Mutating a nanobody against a DUF6634 family protein from Bradyrhizobium

The target, a DUF6634 family protein from Bradyrhizobium or one domain of it: MLTRFFRFLDPTLISPDLAPRLRRLADDCEQLKAHGIVTPQMLRNAPLLEAWTPALTPEGLHLVGRAFGHPVHGDRTVMTSQLWWADPEGQWMRSLSRFYRLGSPINVDDLRGPGATVH

The starting nanobody: QVQLQESGGGLVQAGGSLRLSCAASGTLSIILLMGWYRQAPGKERELVASIGAFGIPKYADSVKGRFTISRDNAKNTVYLQMNSLKPEDTAVYYCAVLFFDLDGDPEVTNYWGQGTQVTVSS

The two are predicted to dock like this:
Amino acid sequence: MLTRFFRFLDPTLISPDLAPRLRRLADDCEQLKAHGIVTPQMLRNAPLLEAWTPALTPEGLHLVGRAFGHPVHGDRTVMTSQLWWADPEGQWMRSLSRFYRLGSPINVDDLRGPGATVH
Amino acid sequence: QVQLQESGGGLVQAGGSLRLSCAASGTLSIILLMGWYRQAPGKERELVASIGAFGIPKYADSVKGRFTISRDNAKNTVYLQMNSLKPEDTAVYYCAVLFFDLDGDPEVTNYWGQGTQVTVSS
């Protein structure tokens, strides 16, 4: 019944990396609980997300934006996995998969003309 | 792939009200933002109001307190309630929808309606 309406609930679709992602999330939960802050070390390898905006799916809240990660991977538009935590000061957030450093939200004033693509 | 159906424009006397609607259909994409822009003759297109996934609005200073944007996520529809209209509000009003396209290469794309004329007479 439920999996007909919400395919993401189907246990046959569990990715091989879900369990290790959940373990890392739990470890980060313990660190955040113990220290009350996200440290520079926790953000050292976090990609930067620019021109971001919230998106909702049946799985929950996500961000869509342009990610800047390793030097090998040029500019890329991504949708994050489900969000779990966010910095009250707006400098980071934690998805199921990883921390992201946050740049600026999307600037809606920059939308131009019919059919224009937002970068 | 995405179709925008605008309605609600027209001629109104100063101090009057109009309600614009824009319904988005035919999409396999995630709708990120919906909004209204306007363009008066000889002027650049400007943001009037936008509303994101959580219903948090943004308004141009010139319409704040007079216009209200709202969004019906079940119908993928955005509304603009325009009260206390002034001759300066005369423009073509365009619906805009920003979405994340899941089909093909992932990217953020926007679509614009064809525009609807709002004319406010003295």
């Amino acid at each position: 019944m439920l999996t007909r309406f919400f395919r993401f609930l189907d246990p046959t679709l569990i990715s091989p990396d879900l369990a290790p992602r959940l373990r890392r999330l739990a470890d980060d939960c313990e660190q955040l609980k113990a220290h009350g802050i996200v440290t520079p070390q926790m953000l050292r390898n976090a990609p930067l997300l620019e021109a971001w905006t919230p998106a909702l799916t049946p799985e929950g809240l996500h961000l869509v934006g342009r990610a800047f990660g390793h030097p090998v991977h040029g500019d890329r538009t991504v949708m994050t996995s489900q969000l779990w935590w966010a910095d009250p000061e707006g400098q980071w957030m934690r998805s199921l998969s990883r921390f992201y450093r946050l740049g600026s939200p999307i600037n809606v004033d920059d939308l131009r003309g019919p059919g224009a693509t937002v970068h | 792939q995405v179709q925008l159906q605008e309605s609600g424009g027209g001629l109104v006397q100063a101090g009057g009200s109009l309600r614009l609607s824009c319904a988005a259909s035919g999409t396999l994409s995630i709708i990120l933002l919906m909004g209204w822009y306007r363009q008066a003759p000889g002027k650049e297109r400007e943001l009037v109001a936008s509303i994101g996934a959580f219903g948090i609005p943004k308004y141009a200073d010139s319409v704040k307190g007079r216009f209200t944007i709202s969004r019906d996520n079940a119908k993928n529809t955005v509304y603009l309630q325009m009260n206390s209209l002034k001759p300066e509000d005369t423009a073509v009003y365009y619906c805009a929808v920003l979405f994340f396209d899941l089909d093909g290469d992932p990217e953020v794309t926007n679509y614009w309606g064809q525009g609807t004329q709002v004319t406010v007479s003295s």

The site combines strand residues of the target, including T53 to L56, L61, V64, T77 and M79, with helical V108 and D109 and the loop that follows them. The nanobody covers the strands with I30 and L32 of CDR1, A53 and F54 of CDR2, and F100 of CDR3. Its L33, Y37 and K58 meet the helix, while its L98 and W112 lie against the loop. Residues are numbered sequentially along each chain, without an antibody scheme.

All structures and effects on binding described here are computed, not measured. Each mutant is made from, and compared with, the running best, which is at first the starting nanobody.

The first mutant carries P106→L in CDR3, and the predicted outcome is a large loss of affinity. The proline only grazes target T77, and the mutant cannot be placed reliably on the target. So light a contact hardly explains the loss; proline's rigid backbone may instead help to shape CDR3. The mutation is dropped.

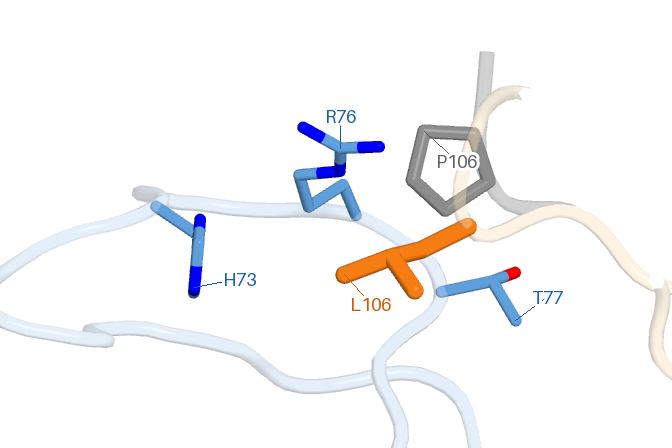
P106→L near target H73, R76 and T77, with the old side chain in gray, the new one in orange and target residues in blue. These views use one predicted model apiece and draw its polar contacts as dashes; a bond that most other predictions lack is treated as absent in the text.

For F54→Y/L98→I/P106→L, spanning CDR2 and CDR3, the prediction is a decline from the running best. Beforehand, binder F54 rests against target P54, L56 and L61, and binder L98 against target L111. Afterwards there is no dependable binding geometry to inspect. P106→L is unfavorable alone, but the effects of the added hydroxyl at 54 and the altered branching at 98 cannot be separated. The starting nanobody remains the running best.

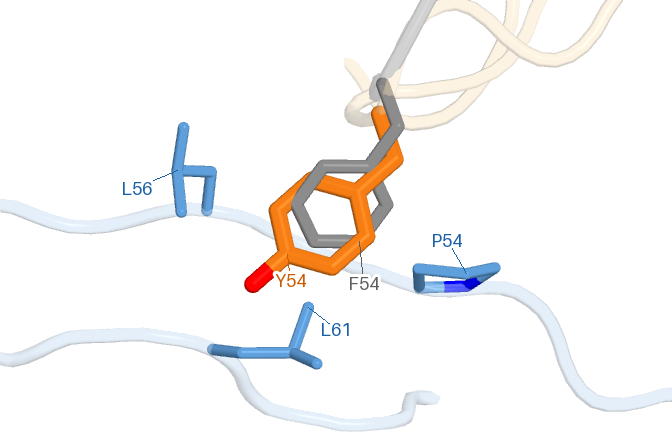
F54→Y beside target P54, L56 and L61.

G52→D, in CDR2, is predicted to enhance affinity. Glycine has no lasting contact with the target, whereas aspartate lies against target P54. Binder A53 shifts from target L56 to A55, and in the framework R45 gains a hydrogen bond to the backbone of target L111 while Y94 meets target P114. A short side chain may fill unused space and steady the loop; no salt bridge appears for its charge. This mutant becomes the running best.

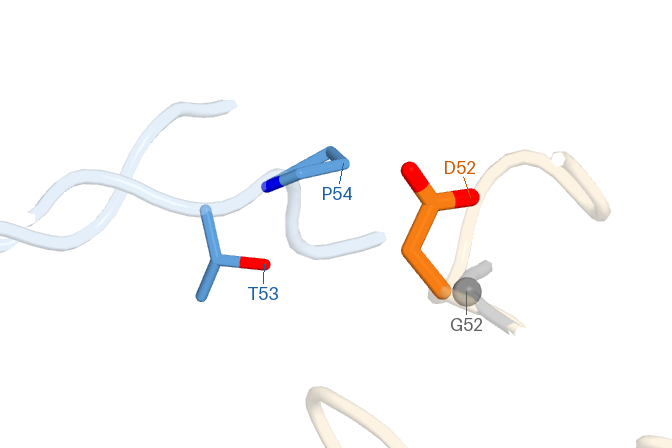
G52→D beside target T53 and P54.

Given N110→I in CDR3, the nanobody is expected to bind about as well as before. Asparagine's hydrogen bond to the backbone of target R112 gives way to a nonpolar contact with target L111. Binder R45 and W112 also lose hydrogen bonds to the target backbone, and binder Y94 leaves target P114. The new packing may offset these losses, but the mutation is not kept.

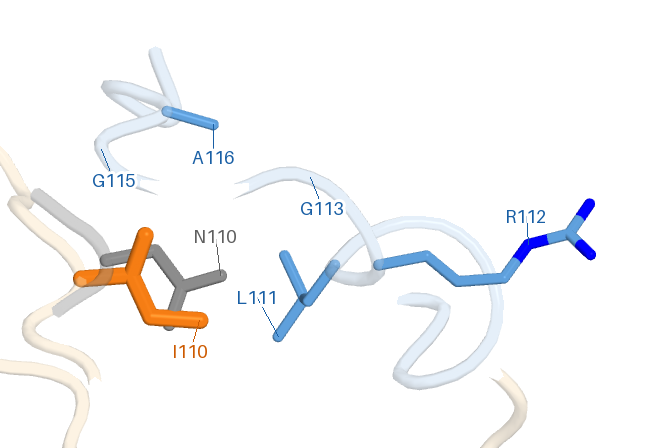
N110→I with target L111, R112, G113, G115 and A116.

The mutant S50→A, at the edge of CDR2, has a computed affinity similar to that of the running best. Serine only brushes target V108, and alanine sits more firmly against it. A methyl group suits a valine neighbor, but apparently adds too little to matter. Serine stays.

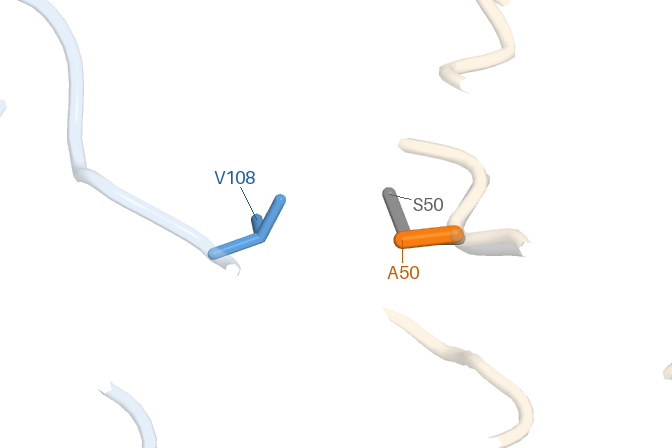
S50→A next to target V108.

For D52→Y in CDR2, the predicted outcome is a loss of affinity. Tyrosine still touches target P54, but binder A53 loses target A55 and binder Y94 loses target P114. The ring may be too bulky to let the surrounding residues settle as they do with aspartate, which is retained.

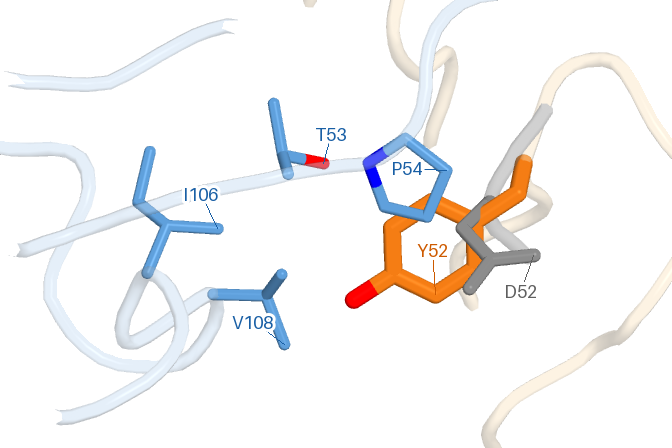
D52→Y among target T53, P54, I106 and V108.

F54→V, also in CDR2, gives a modelled improvement over the running best. Phenylalanine at this stage leans on target L61, whereas valine meets target P54. The gain comes even though binder R45 loses its hydrogen bond to target L111 and binder Y94 its contact with target P114, so neither seems essential. A compact hydrophobic group plausibly fits this strand better than an aromatic ring. The mutation is carried forward with G52→D.

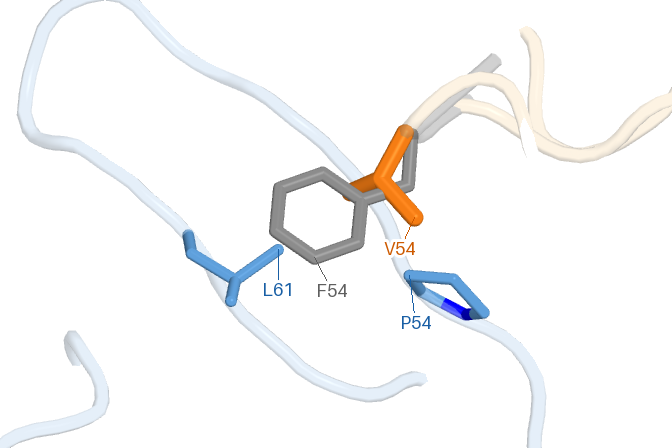
F54→V with target P54 and L61.

The combination A53→I/L98→P/N110→M, in CDR2 and CDR3, is predicted to reduce affinity sharply. In the running best, A53 touches target A55, L98 skims target I106 and L111, and N110 hydrogen-bonds to the backbone of target R112. The mutant has no trustworthy placement. Crowding at 53 or a backbone distorted by proline at 98 could be responsible, but this mutant isolates neither. All three mutations are discarded.

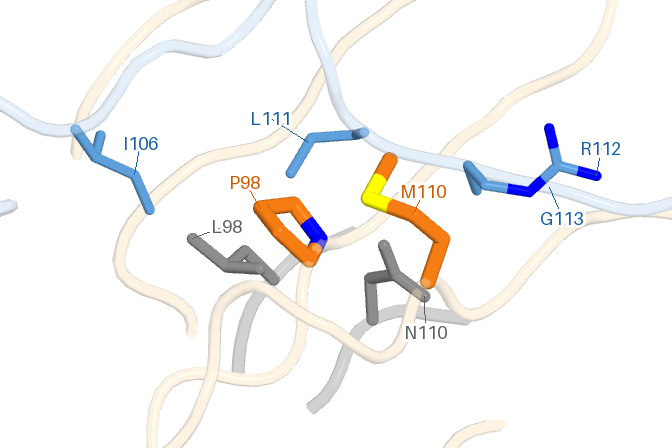
N110→M and L98→P, laid onto the earlier design's pose, near target I106, L111, R112 and G113.

With A53→Y alone, the nanobody is expected to bind far more weakly. This CDR2 residue exchanges target A55 for L56. Binder S50 gains contact with target V108 and binder W112 with target A116, but N110 and W112 lose their hydrogen bonds to the backbone of target R112, and W112 leaves target G113. A large ring at the strand thus seems to disturb the fit as far away as the target's loop. Alanine stays.

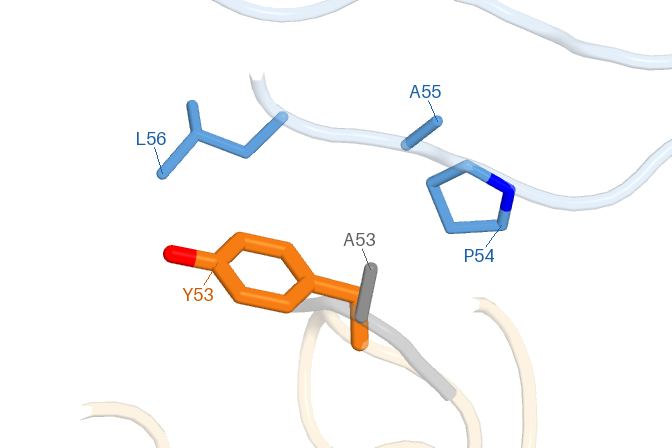
A53→Y beside target P54, A55 and L56.

The CDR3 mutant F100→W has a predicted affinity close to that of the running best. Both rings cover target V64, T77, V78 and M79, and binder N110 loses its hydrogen bond to target R112. The larger ring reaches no new partner, which may be why it brings no advantage. It is not adopted.

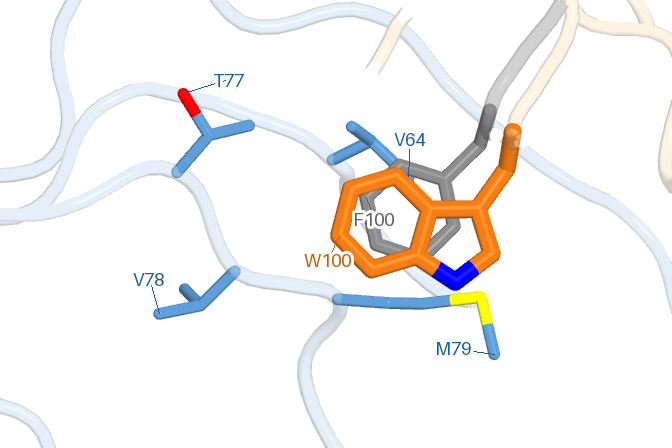
F100→W against target V64, T77, V78 and M79.

P106→L is now made in the background of G52→D/F54→V, and the predicted outcome is a large loss of affinity. Here the CDR3 proline rests on target R76, whereas leucine finds no stable partner. The nanobody shifts, separating its Y37 from target L111 and breaking both the K58 salt bridge to target D109 and the N110 hydrogen bond to target R112. Such widespread effects support a structural role for proline, which is kept.

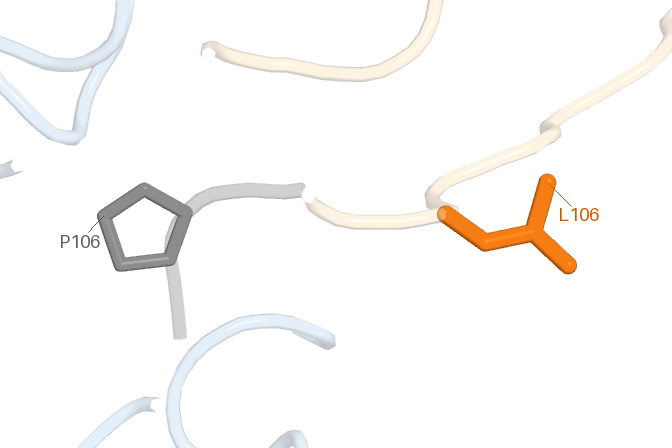
P106→L, with the old binder laid onto the new pose and no target residue near enough to be drawn.

For L33→I/F100→L/T109→K, in CDR1 and CDR3, the prediction is an improvement over the running best. Residue 33 keeps target V108 and trades target I106 for T53. Leucine at 100 holds the hydrophobic target pair V64 and M79 while giving up T77 and V78. Neither threonine nor lysine at 109 contacts the target consistently. Elsewhere, binder D105 gains a salt bridge with target R76, and binder K58 slips off target V108. Better side-chain fit and the new charge pair may both contribute, but no single mutation can be credited. All three are carried forward.

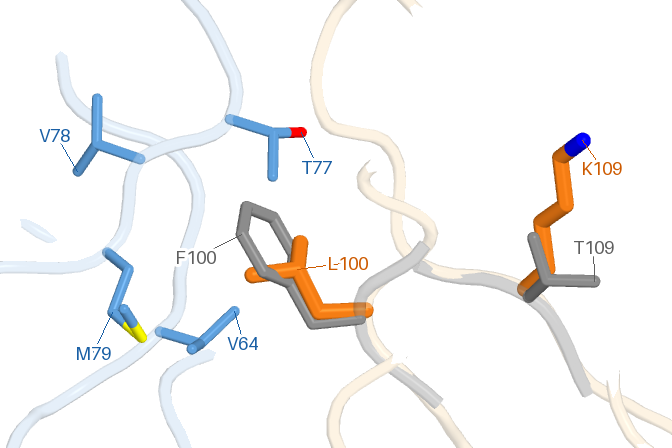
F100→L and T109→K, shown with target V64, T77, V78 and M79.

I33→Y, in CDR1, is computed to reduce affinity. Tyrosine keeps target T53 and V108 and adds target I106, while binder P106 gains target T77. These contacts do not explain the decline, although a bulky ring with a polar tip may be awkward to bury here. Isoleucine stays.

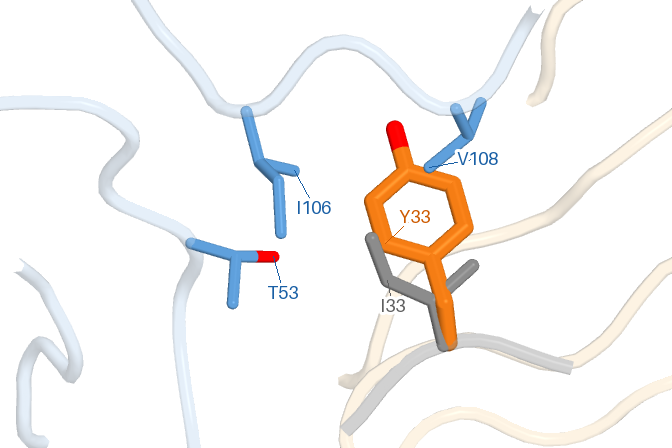
I33→Y among target T53, I106 and V108.

Given L32→D/A53→G/N110→M, one mutation in each CDR, the nanobody is expected to bind much worse. Before the change, L32 nestles against target T53, A55 and V64, A53 touches target A55, and N110 by now only grazes target L111. The mutant yields no reliable complex. Placing a charge on a largely nonpolar patch is a plausible cause, though the other mutations may share in the loss. The running best is unchanged.

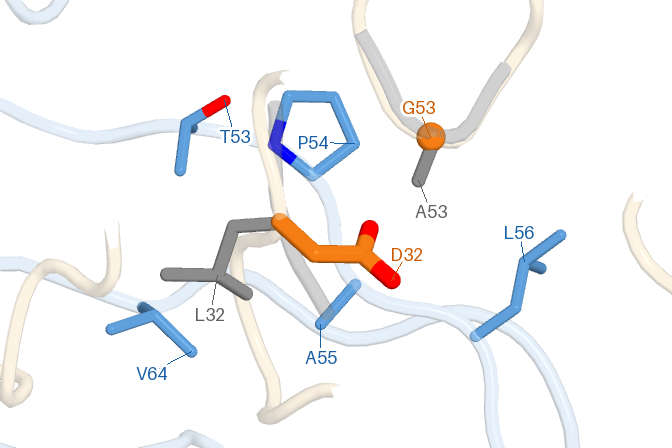
L32→D and A53→G, laid onto the earlier design's pose, near target T53, P54, A55, L56 and V64.

The CDR2 mutant D52→R has a lower predicted affinity than the running best. Arginine gives up aspartate's contact with target P54 and only brushes target T53 and I106, while binder A53 gains target L56. As with tyrosine, the side chain may be too large for this position, and the reversed charge could also matter. Aspartate is retained.

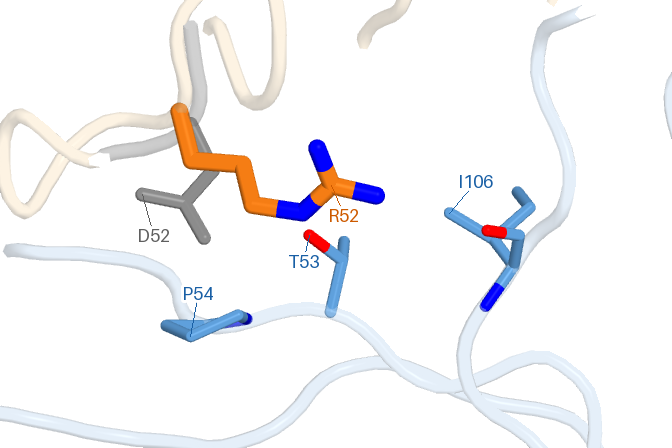
D52→R with target T53, P54 and I106.

The best design overall carries L33→I/G52→D/F54→V/F100→L/T109→K. Its interface is modelled with confidence, and it is predicted to bind far better than the starting nanobody.

Its sequence: QVQLQESGGGLVQAGGSLRLSCAASGTLSIILIMGWYRQAPGKERELVASIDAVGIPKYADSVKGRFTISRDNAKNTVYLQMNSLKPEDTAVYYCAVLFLDLDGDPEVKNYWGQGTQVTVSS

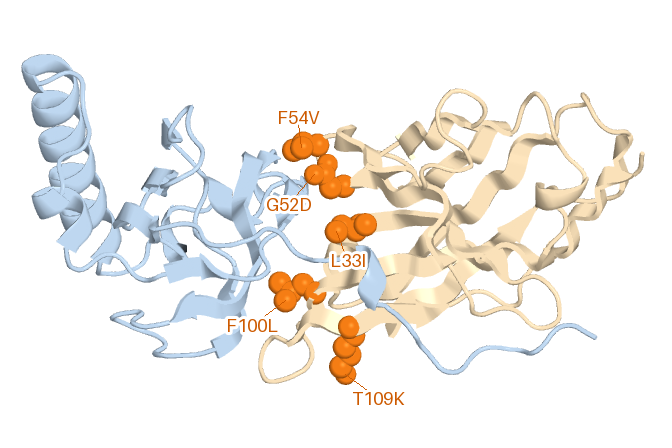
The final complex, with the target in pale blue, the nanobody in pale orange and the side chains that differ from the start as orange spheres.

Against this target, the predictions favor modestly sized hydrophobic side chains over the strands: binder I30 on target M79, L32 on target T53, A55 and V64, and L100 on target V64 and M79, although position 100 also accepts aromatic rings. Binder I33 spans target T53 and V108. In CDR2 they favor compact residues, with D52 and V54 against target P54 and A53 against target A55.

Around this core, the favored design has binder Y37 hydrogen-bonded to the backbone of target V108, L98 against target I106 and W112 along target L111 to G113. Salt bridges join binder K58 to target D109 and binder D105 to target R76. The predictions also favor keeping proline at binder position 106, despite its limited contact. They argue against bulky residues at binder positions 33, 52 and 53 and, less certainly because these appear only in combinations, against a charge at 32 or a proline at 98.